The target was a DUF4325 domain-containing protein from Thermodesulfovibrio.

Target sequence: MKNKIRKILIREIVPYDFAGSRFTGEEVRNIMKEAFDKGESVILDFQGIEGITQSFGDEIVGIFTRIHGVEFVKNNIKLENANEKVKSILNWVIKYSKKIHNLSMENNNAVIIRPDIAFSQKISSSVSSSG

Starting minibinder sequence: MDFIELLHGKPPEEMTEDDKIDFLDNIKFDFGISGPGKPMPEIQKKFFTEENIKKLADLVKEDPNEELEEILSELKKDFEEYKSQ

This is the structural model for those sequences.
Amino acid sequence: MKNKIRKILIREIVPYDFAGSRFTGEEVRNIMKEAFDKGESVILDFQGIEGITQSFGDEIVGIFTRIHGVEFVKNNIKLENANEKVKSILNWVIKYSKKIHNLSMENNNAVIIRPDIAFSQKISSSVSSSG
Amino acid sequence: MDFIELLHGKPPEEMTEDDKIDFLDNIKFDFGISGPGKPMPEIQKKFFTEENIKKLADLVKEDPNEELEEILSELKKDFEEYKSQ
């Protein structure tokens, strides 16, 4: 069977041109998880979205990076119609989450779904944002 | 809709103590200048305001504890620094 691609139009889930809520981020993540459980990949369509928060970005790509690693995310999540600001935030979230994932693998620790703020500050001080 | 409900997804009166801690941590994550994130300037300008800081202070006053008071104190410090930019 050919692998199916699940396209998710973010604007249908988020009622504004700004995606800032972890609740709506979790809704998107649950749809993505259902697709991944079926062996499908996902296209996230940001048409009509002007901006996101790091919290929203973390729900849709950060958690998957921490669970599965960056290669899974690169191979299974594609973006469409994301502006440069949205792409920058998502890239930062992935880099941030890659460091957390690598730490968990080195120490055989449980996967960190939502790290506390003190830990996050320590990790982010070693992450560079690049344009 | 109220900014807390918009960014948390529940009315403030339905928030547990853990909800409040998580929410204030998310505000630090999303909008704090000394936090780990890199906020979008337009969104920071919209939500990181004196009025909203006062709403967060009111939220903490309803359920005061050391952790919430410390997070709020850090947010107020970040906000004062943000205003000076």
């Amino acid at each position: 069977m050919k692998n199916k691609i699940r396209k998710i139009l973010i604007r249908e889930i988020v009622p504004y041109d700004f995606a800032g809520s972890r609740f709506t981020g979790e809704e998107v993540r649950n749809i993505m998880k259902e697709a991944f459980d079926k062996g499908e990949s996902v296209i996230l369509d940001f048409q009509g979205i002007e901006g996101i928060t790091q919290s929203f970005g973390d729900e849709i790509v950060g958690i998957f990076t921490r669970i599965h690693g960056v290669e899974f995310v690169k191979n299974n999540i594609k973006l469409e119609n994301a502006n440069e600001k949205v792409k920058s935030i998502l890239n930062w979230v992935i880099k941030y989450s890659k460091k957390i994932h690598n730490l968990s693998m080195e120490n055989n620790n449980a996967v960190i779904i939502r790290p506390d703020i003190a830990f996050s500050q320590k990790i982010s001080s070693s992450v560079s944002s690049s344009g | 809709m109220d900014f807390i409900e918009l960014l948390h997804g529940k009315p403030p009166e339905e928030m547990t103590e853990d909800d409040k801690i998580d929410f204030l941590d998310n505000i630090k994550f999303d909008f704090g200048i000394s936090g780990p994130g890199k906020p979008m300037p337009e969104i920071q300008k919209k939500f990181f305001t004196e009025e909203n800081i006062k709403k967060l202070a009111d939220l903490v006053k309803e359920d005061p504890n050391e952790e919430l008071e410390e997070i709020l104190s850090e947010l107020k410090k970040d906000f004062e620094e943000y205003k000076s930019q």

All structures and effects on binding described here were computed, and none was measured in an experiment.

The first variant combined D25E and D30Y in helix 2 of the binder. D25 had only grazed target I117, whereas D30 had lain against target T53 and S55 and formed hydrogen bonds to S55 and the backbone of Q54 and S55. The predictions marked the variant as probably a worse binder than the starting design, which remained the working design. No reliable binding geometry emerged. A bulky tyrosine was unlikely to reproduce the close hydrogen bonding of a small carboxylate, although the two changes were not tested separately.

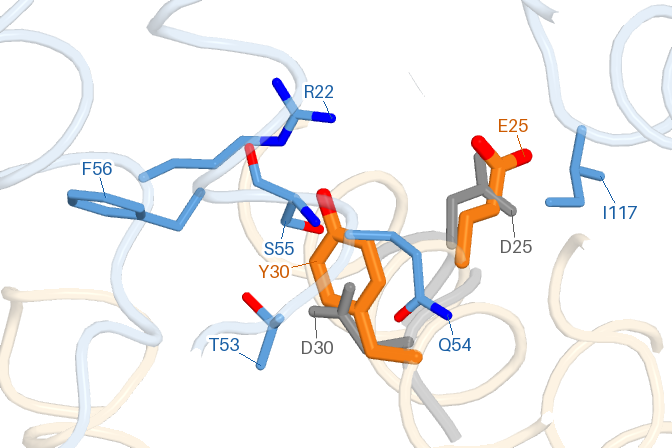
D30Y and D25E near target T53, Q54, S55 and I117, with the variant superposed on the earlier pose; old side chains are gray, new ones orange and target residues blue. Only one of the repeated predictions is pictured each time, with dashes for its possible hydrogen bonds; the text counts only contacts that most of the models share.

K38F, in the binder loop after helix 2, was paired with E42I in helix 3. K38 had hydrogen-bonded to target S129 and, through its backbone, to Q54, while E42 had formed a salt bridge with target K85. The variant was predicted to bind the target worse and was set aside. It could not be placed on the target with confidence. Both changes replaced charged side chains with hydrophobic ones unable to make the same polar contacts, and either could have been responsible.

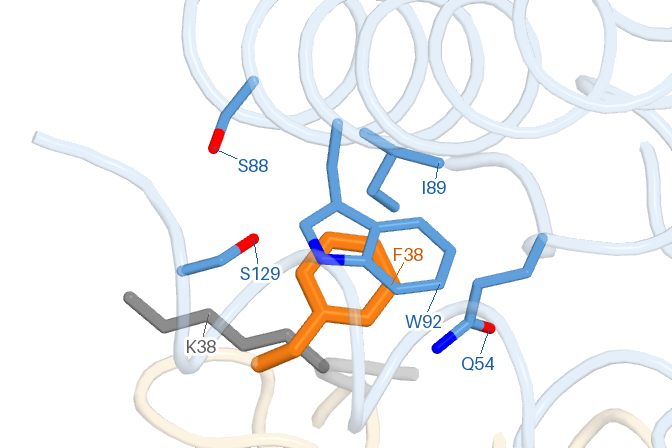
K38F with target Q54, W92 and S129.

G37D added a side chain to a binder loop glycine that had lightly touched target Q54 and W92. Relative to the working design, the predicted outcome was a wash, and the change was not kept. The aspartate only brushed W92, and the binder shifted. Binder P39 came to rest on W92, but binder P36 left target S120, M40 left target I89, and K38 lost its backbone hydrogen bond to Q54. The loop apparently exchanged one arrangement for another of similar value.

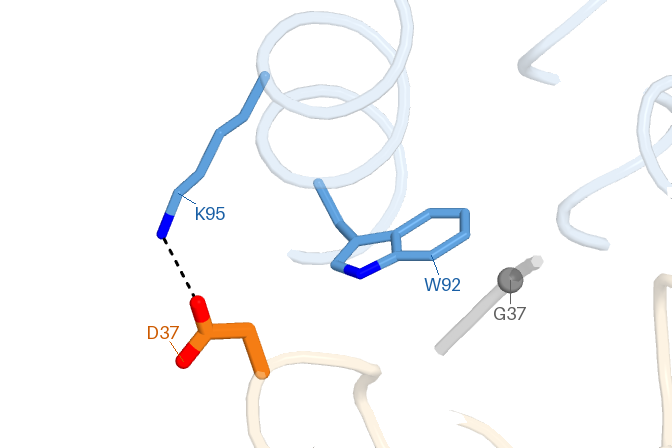
G37D with target W92 and K95, with the earlier binder superposed on the new pose.

D25G removed the helix 2 side chain that had grazed target I117. This left predicted binding essentially as it was, and the starting design was retained. The glycine made marginal contact with target D116 in a shifted pose. Binder F29, P36 and K38 gained contacts with target D116, Y96 and W92, respectively, while binder K28 lost target I117 and P36 lost S120. The aspartate at position 25 therefore seemed to contribute little on balance.

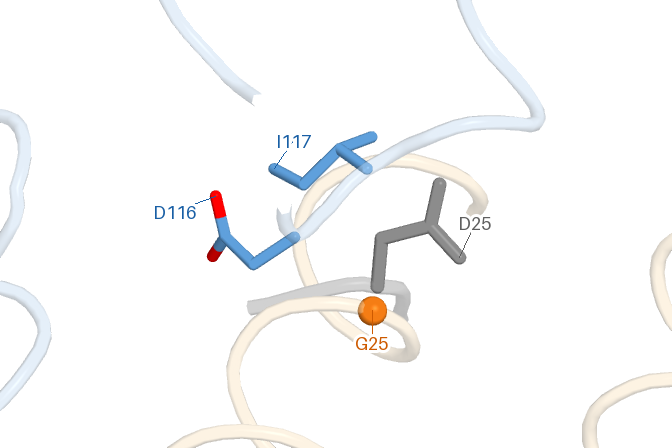
D25G with target D116 and I117.

F29T in helix 2 was combined with E42Q in helix 3. The ring of binder F29 had rested against target Q54, S55 and Y96, and E42 had paired with target K85. Binding after these changes was reduced, according to the prediction, and neither was adopted. The model found no dependable pose. Threonine offered much less nonpolar surface than phenylalanine, and glutamine lacked the charge for a salt bridge, so both were plausible contributors.

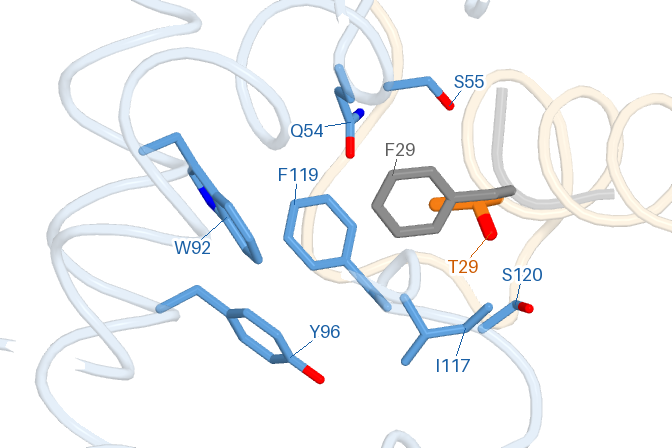
F29T with target Q54, S55, W92 and Y96.

D25H put an imidazole ring in place of the binder aspartate at the edge of target I117. The variant was predicted to bind far more tightly and became the working design. H25 packed against I117. Binder D22 gained a salt bridge and N26 a hydrogen bond with target R114, and F29 reached target D116, while the contacts of K28 with I117 and P36 with S120 disappeared. Because glycine had been neutral here, removing the negative charge was unlikely to be the whole explanation. The ring probably supplied a useful surface against the isoleucine and helped seat helix 2 beside R114.

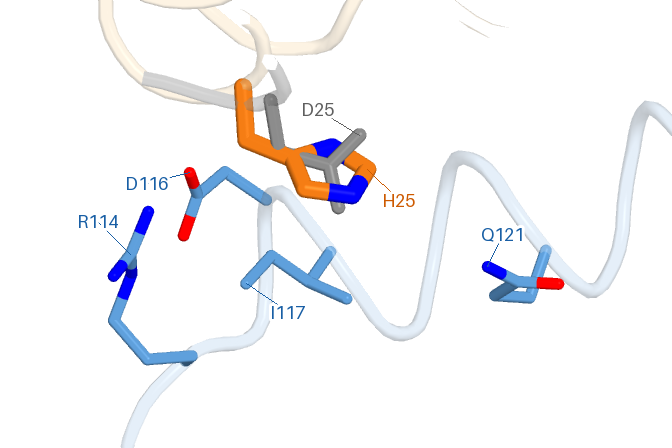
D25H with target R114, D116 and I117.

L6I altered the branching of a binder helix 1 side chain that had lain against target Y16. The result was probably a worse binder, as computed, and the working design kept its leucine. Isoleucine made only glancing contact with target Y16, G20 and S21. Its branch point, nearer the backbone, may have prevented it from meeting the tyrosine ring as fully, despite an identical size and similar hydrophobicity.

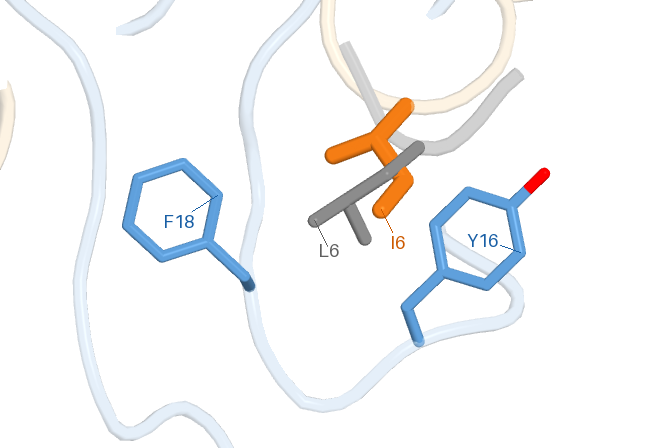
L6I with target Y16 and F18.

F29Q replaced a binder residue that, in the working design, contacted target Q54, S55, W92, Y96 and D116 and made a backbone hydrogen bond to Q54. The variant was predicted to bind the target far worse and was discarded. It yielded no trustworthy complex. As a single change, it showed how much the modelled interface depended on this side chain. A flexible amide was presumably a poor substitute for a flat nonpolar ring beside the target's tryptophan and tyrosine.

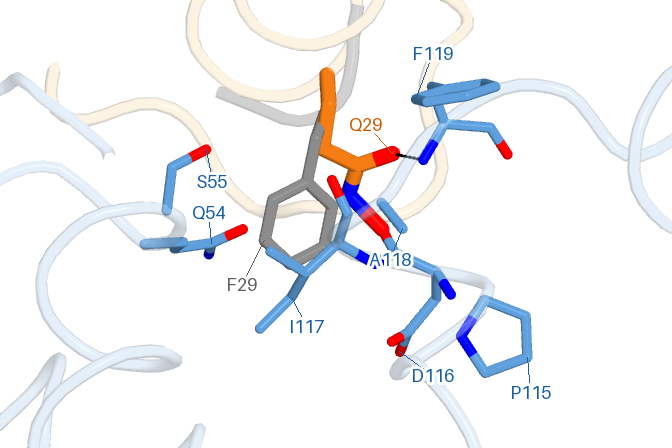
F29Q with target Q54, S55, D116 and F119.

K38V in the binder loop was made together with E70Q in helix 5. K38 had rested on target W92 while hydrogen-bonding to Q54 through its backbone, and E70 had no consistent target contact. The computed outcome against the working design was a large loss, so neither change was carried forward. Valine preserved both contacts, and Q70 stayed clear of the interface. Binder N26 gained a hydrogen bond to target S55, D30 packed less closely on that serine, and M40 moved from target K85 to Q54. These modest rearrangements did not account for the size of the loss.

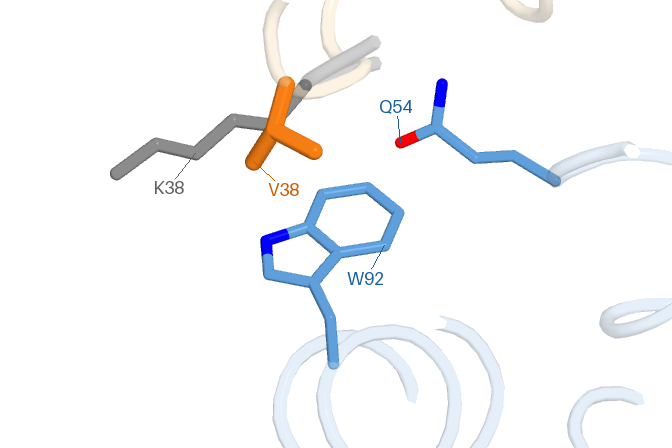
K38V with target Q54 and W92.

D19E and K38E were introduced together. Binder D19, in helix 2, had made no persistent contact with the target, while K38 had engaged target Q54 and W92. The pair reduced predicted binding and was rejected. E19 also remained off the interface. E38 retained both contacts and added a hydrogen bond to W92, and binder M40 shifted from target K85 to S88. The contacts gave no clear explanation, and the extra hydrogen bond did not translate into a better result.

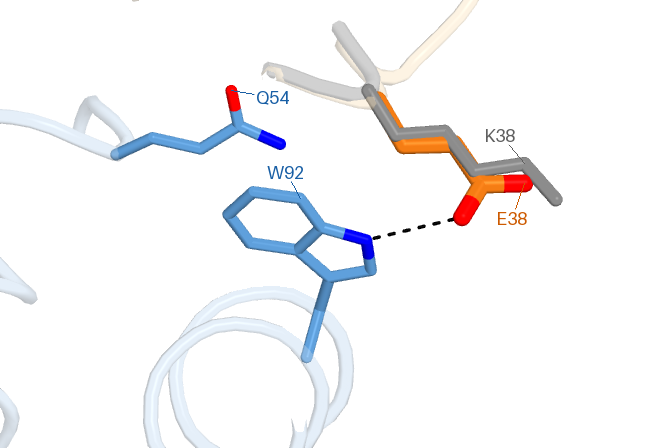
K38E with target Q54 and W92.

D30V in helix 2 was paired with E42R in helix 3. Binder D30 had hydrogen-bonded to the target's Q54–S55 segment and lain against T53 and S55, whereas E42 by then only skimmed target K85. Predicted binding after the changes was sharply reduced, and the working design stood. No pose could be assigned with confidence. Valine could not accept the aspartate's hydrogen bonds, and arginine would have brought a like charge near K85. The result agreed with that of the D30Y variant, but again did not isolate position 30.

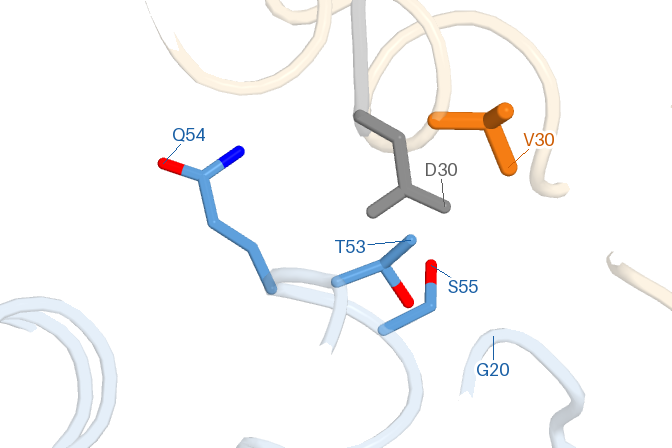
D30V with target T53, Q54 and S55, with the variant superposed on the earlier pose.

E5L in helix 1 was combined with P39E in the binder loop. E5 had been in slight contact with target Y16, and P39 with target Q54. The variant was predicted to bind far more loosely than the working design and was dropped. L5 made no stable contact, and E39 only grazed target W92. Binder K38 lost its hold on both Q54 and W92, and M40 lost target K85. Since these losses flanked position 39, the proline may have been shaping the loop for its neighbours, though a contribution from E5L could not be excluded.

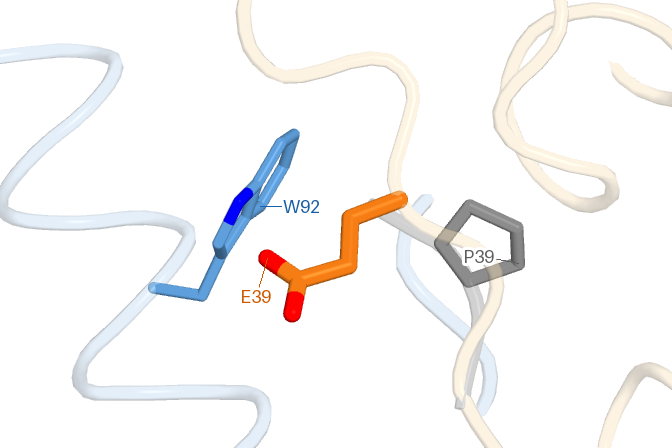
P39E with target W92, with the earlier binder superposed on the new pose.

F29Y added a hydroxyl to the binder ring lodged among target Q54, S55, W92, Y96 and D116. The prediction indicated a much worse binder, and phenylalanine was retained. Even this conservative change left the binding geometry unresolved. Aromatic character alone was evidently insufficient, perhaps because the site had neither room nor a suitable hydrogen-bonding partner for the hydroxyl.

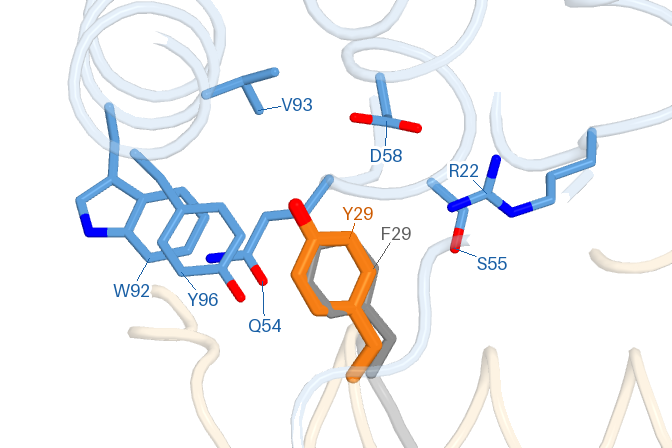
F29Y with target Q54, S55, D58, W92 and Y96.

F29K was tested with P36V. Binder F29 had occupied the site beside target W92 and Y96, and P36, in the following loop, had lain against target D116 and F119. The variant was expected to bind the target far worse and was not pursued. It produced no convincing pose. Placing a charged amine where the phenyl ring had been could have been sufficient, given the single changes at position 29, so little could be concluded about P36V.

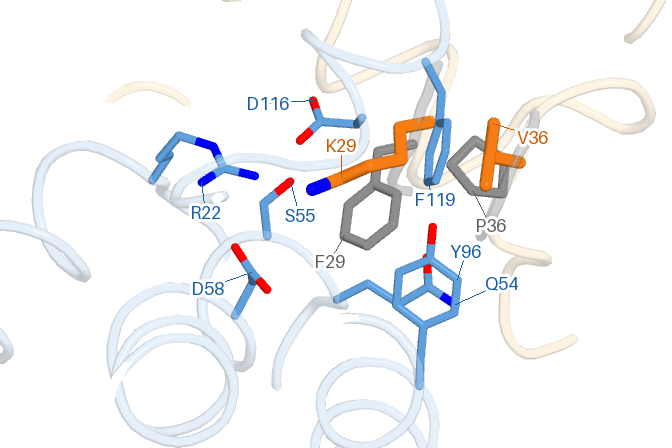
F29K and P36V with target Q54, S55, Y96, D116 and F119.

D58E lengthened an acidic side chain in binder helix 4 that had no regular contact with the target. The predicted result was neither a gain nor a loss, and the working design was left unchanged. The glutamate likewise stayed away from the target, as suited a change that preserved charge outside the interface.

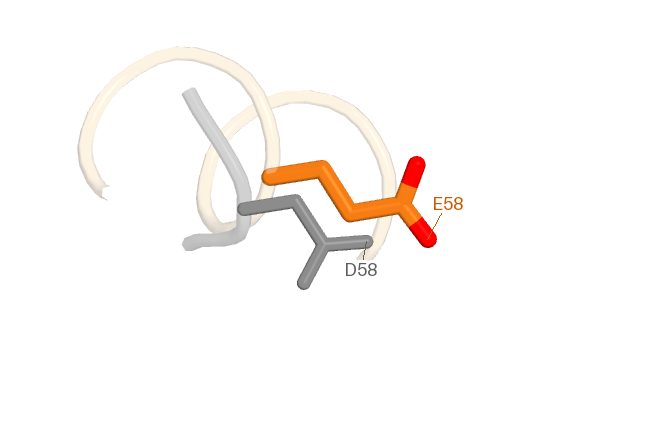
Binder D58E, with no target residue near enough to be drawn.

N26D in helix 2 was combined with I43L in helix 3. Binder N26 had lain against target R22 and hydrogen-bonded to R22 and R114, while I43 had contacted target F18. The pair boosted predicted binding, and both changes entered the working design alongside D25H. D26 formed salt bridges with both arginines, hydrogen-bonded to the R22 backbone and to target S55, and packed against R22 and S55. L43 maintained the F18 contact. In helix 1, binder E5 settled on target Y16 and L7 gained backbone hydrogen bonds with target S21, while M40 in the loop lost target K85. A carboxylate between the arginines was the most apparent explanation, but the contribution of I43L was not separated.

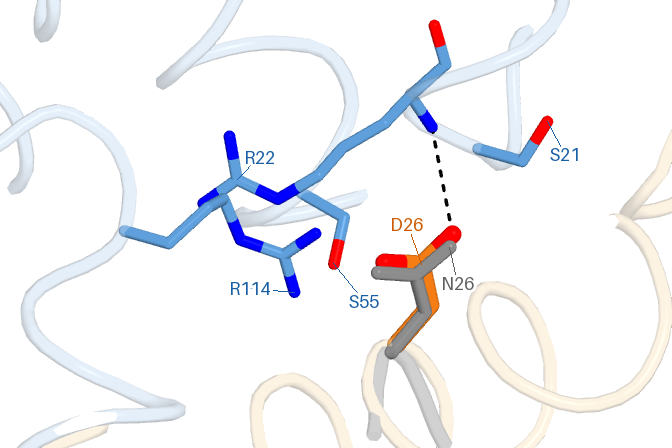
N26D with target R22, S55 and R114.

L7M changed a binder helix 1 residue that had contacted target F18 and G20 and bonded through its backbone to S21. Modelled binding was reduced after the change, which was not retained. Methionine still touched F18 and G20 and also reached target T53, but the S21 hydrogen bonds were absent. Binder D26 lost its bond to the target R22 backbone, K28 its bond to target S120, and P36 its contact with target F119. The longer, more flexible side chain may have disturbed the seating of helix 1 and, indirectly, of the rest of the interface.

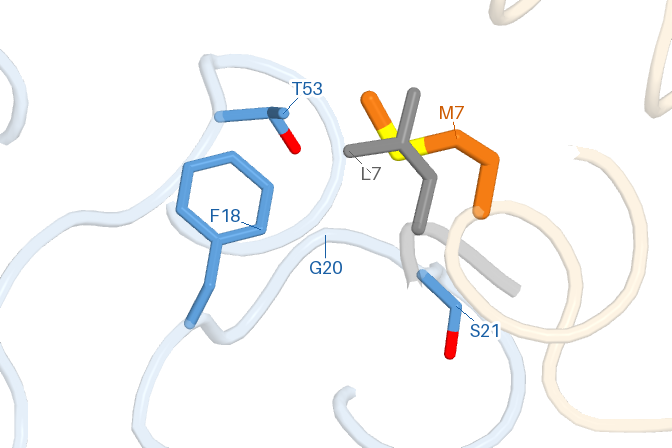
L7M with target F18, G20, S21 and T53.

H8F replaced a binder helix 1 histidine that had rested on target F23 and made a backbone hydrogen bond to S21. The variant was predicted to bind more loosely than the working design, and histidine was kept. Phenylalanine preserved both contacts. However, binder L7 lost target G20, K28 lost its hydrogen bond to target S120, and D26 lost its bond to the target R22 backbone while approaching the like charge of target D116. The larger ring probably nudged the binder enough to compromise these polar interactions.

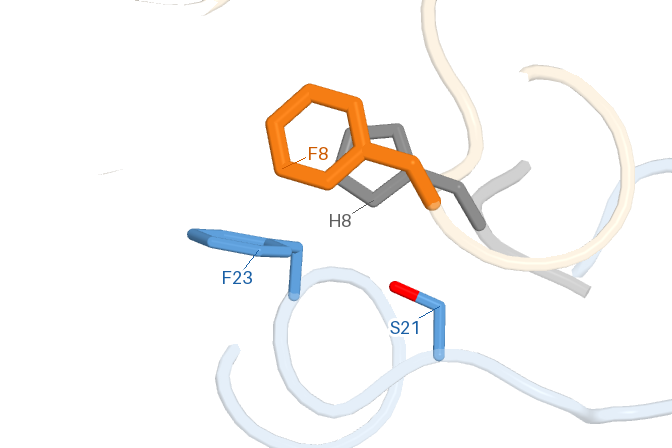
H8F with target S21 and F23.

L6E introduced a charge at the binder leucine that lay against target Y16. The calculation pointed to a probably worse binder, and the change was not adopted. Glutamate still packed on Y16, so the cause was not a simple loss of contact. Together with L6I, the result suggested that this position favoured both the nonpolar character and the particular shape of leucine.

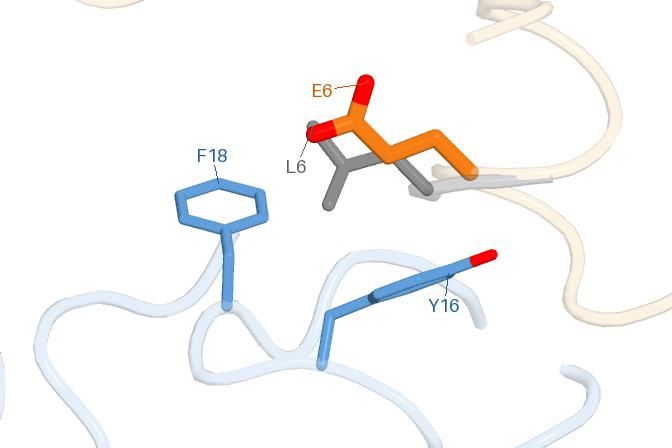
L6E with target Y16 and F18.

The best design overall carried D25H, N26D and I43L. It was predicted to bind far better than the starting design, with a confidently modelled interface.

Final minibinder sequence: MDFIELLHGKPPEEMTEDDKIDFLHDIKFDFGISGPGKPMPELQKKFFTEENIKKLADLVKEDPNEELEEILSELKKDFEEYKSQ

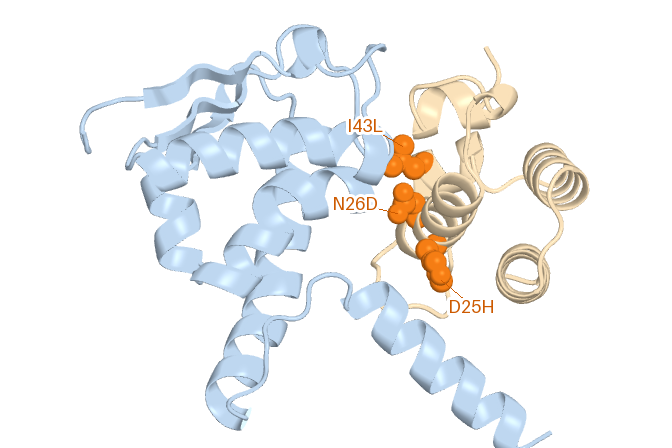
The final complex, with the target in pale blue, the binder in pale orange and the side chains that differ from the start as orange spheres.

The predictions favoured an interface centred on binder helix 2. Position 29 called for phenylalanine against target Q54, S55, W92, Y96 and D116, and both glutamine and tyrosine were strongly disfavoured there. Histidine at position 25, against target I117, gave the largest gain. Aspartate was favoured at position 26, between target R22 and R114, and at position 30, beside the target's T53–S55 segment, although the evidence for both came from paired changes.

Around this core, the predictions favoured binder L6 on target Y16, L7 on F18 and G20, and H8 on F23, with the backbone of positions 7 and 8 free to bond to target S21. Nonpolar side chains at binder positions 43 and 47 covered target F18. The loop was best left with P36 on target D116 and F119, K38 on Q54 and W92, and proline at position 39, though these too were altered only in pairs. The changes to avoid were replacement of F29, loss of the carboxylate at position 30, and substitutions at positions 6 to 8, where even similar side chains weakened predicted binding.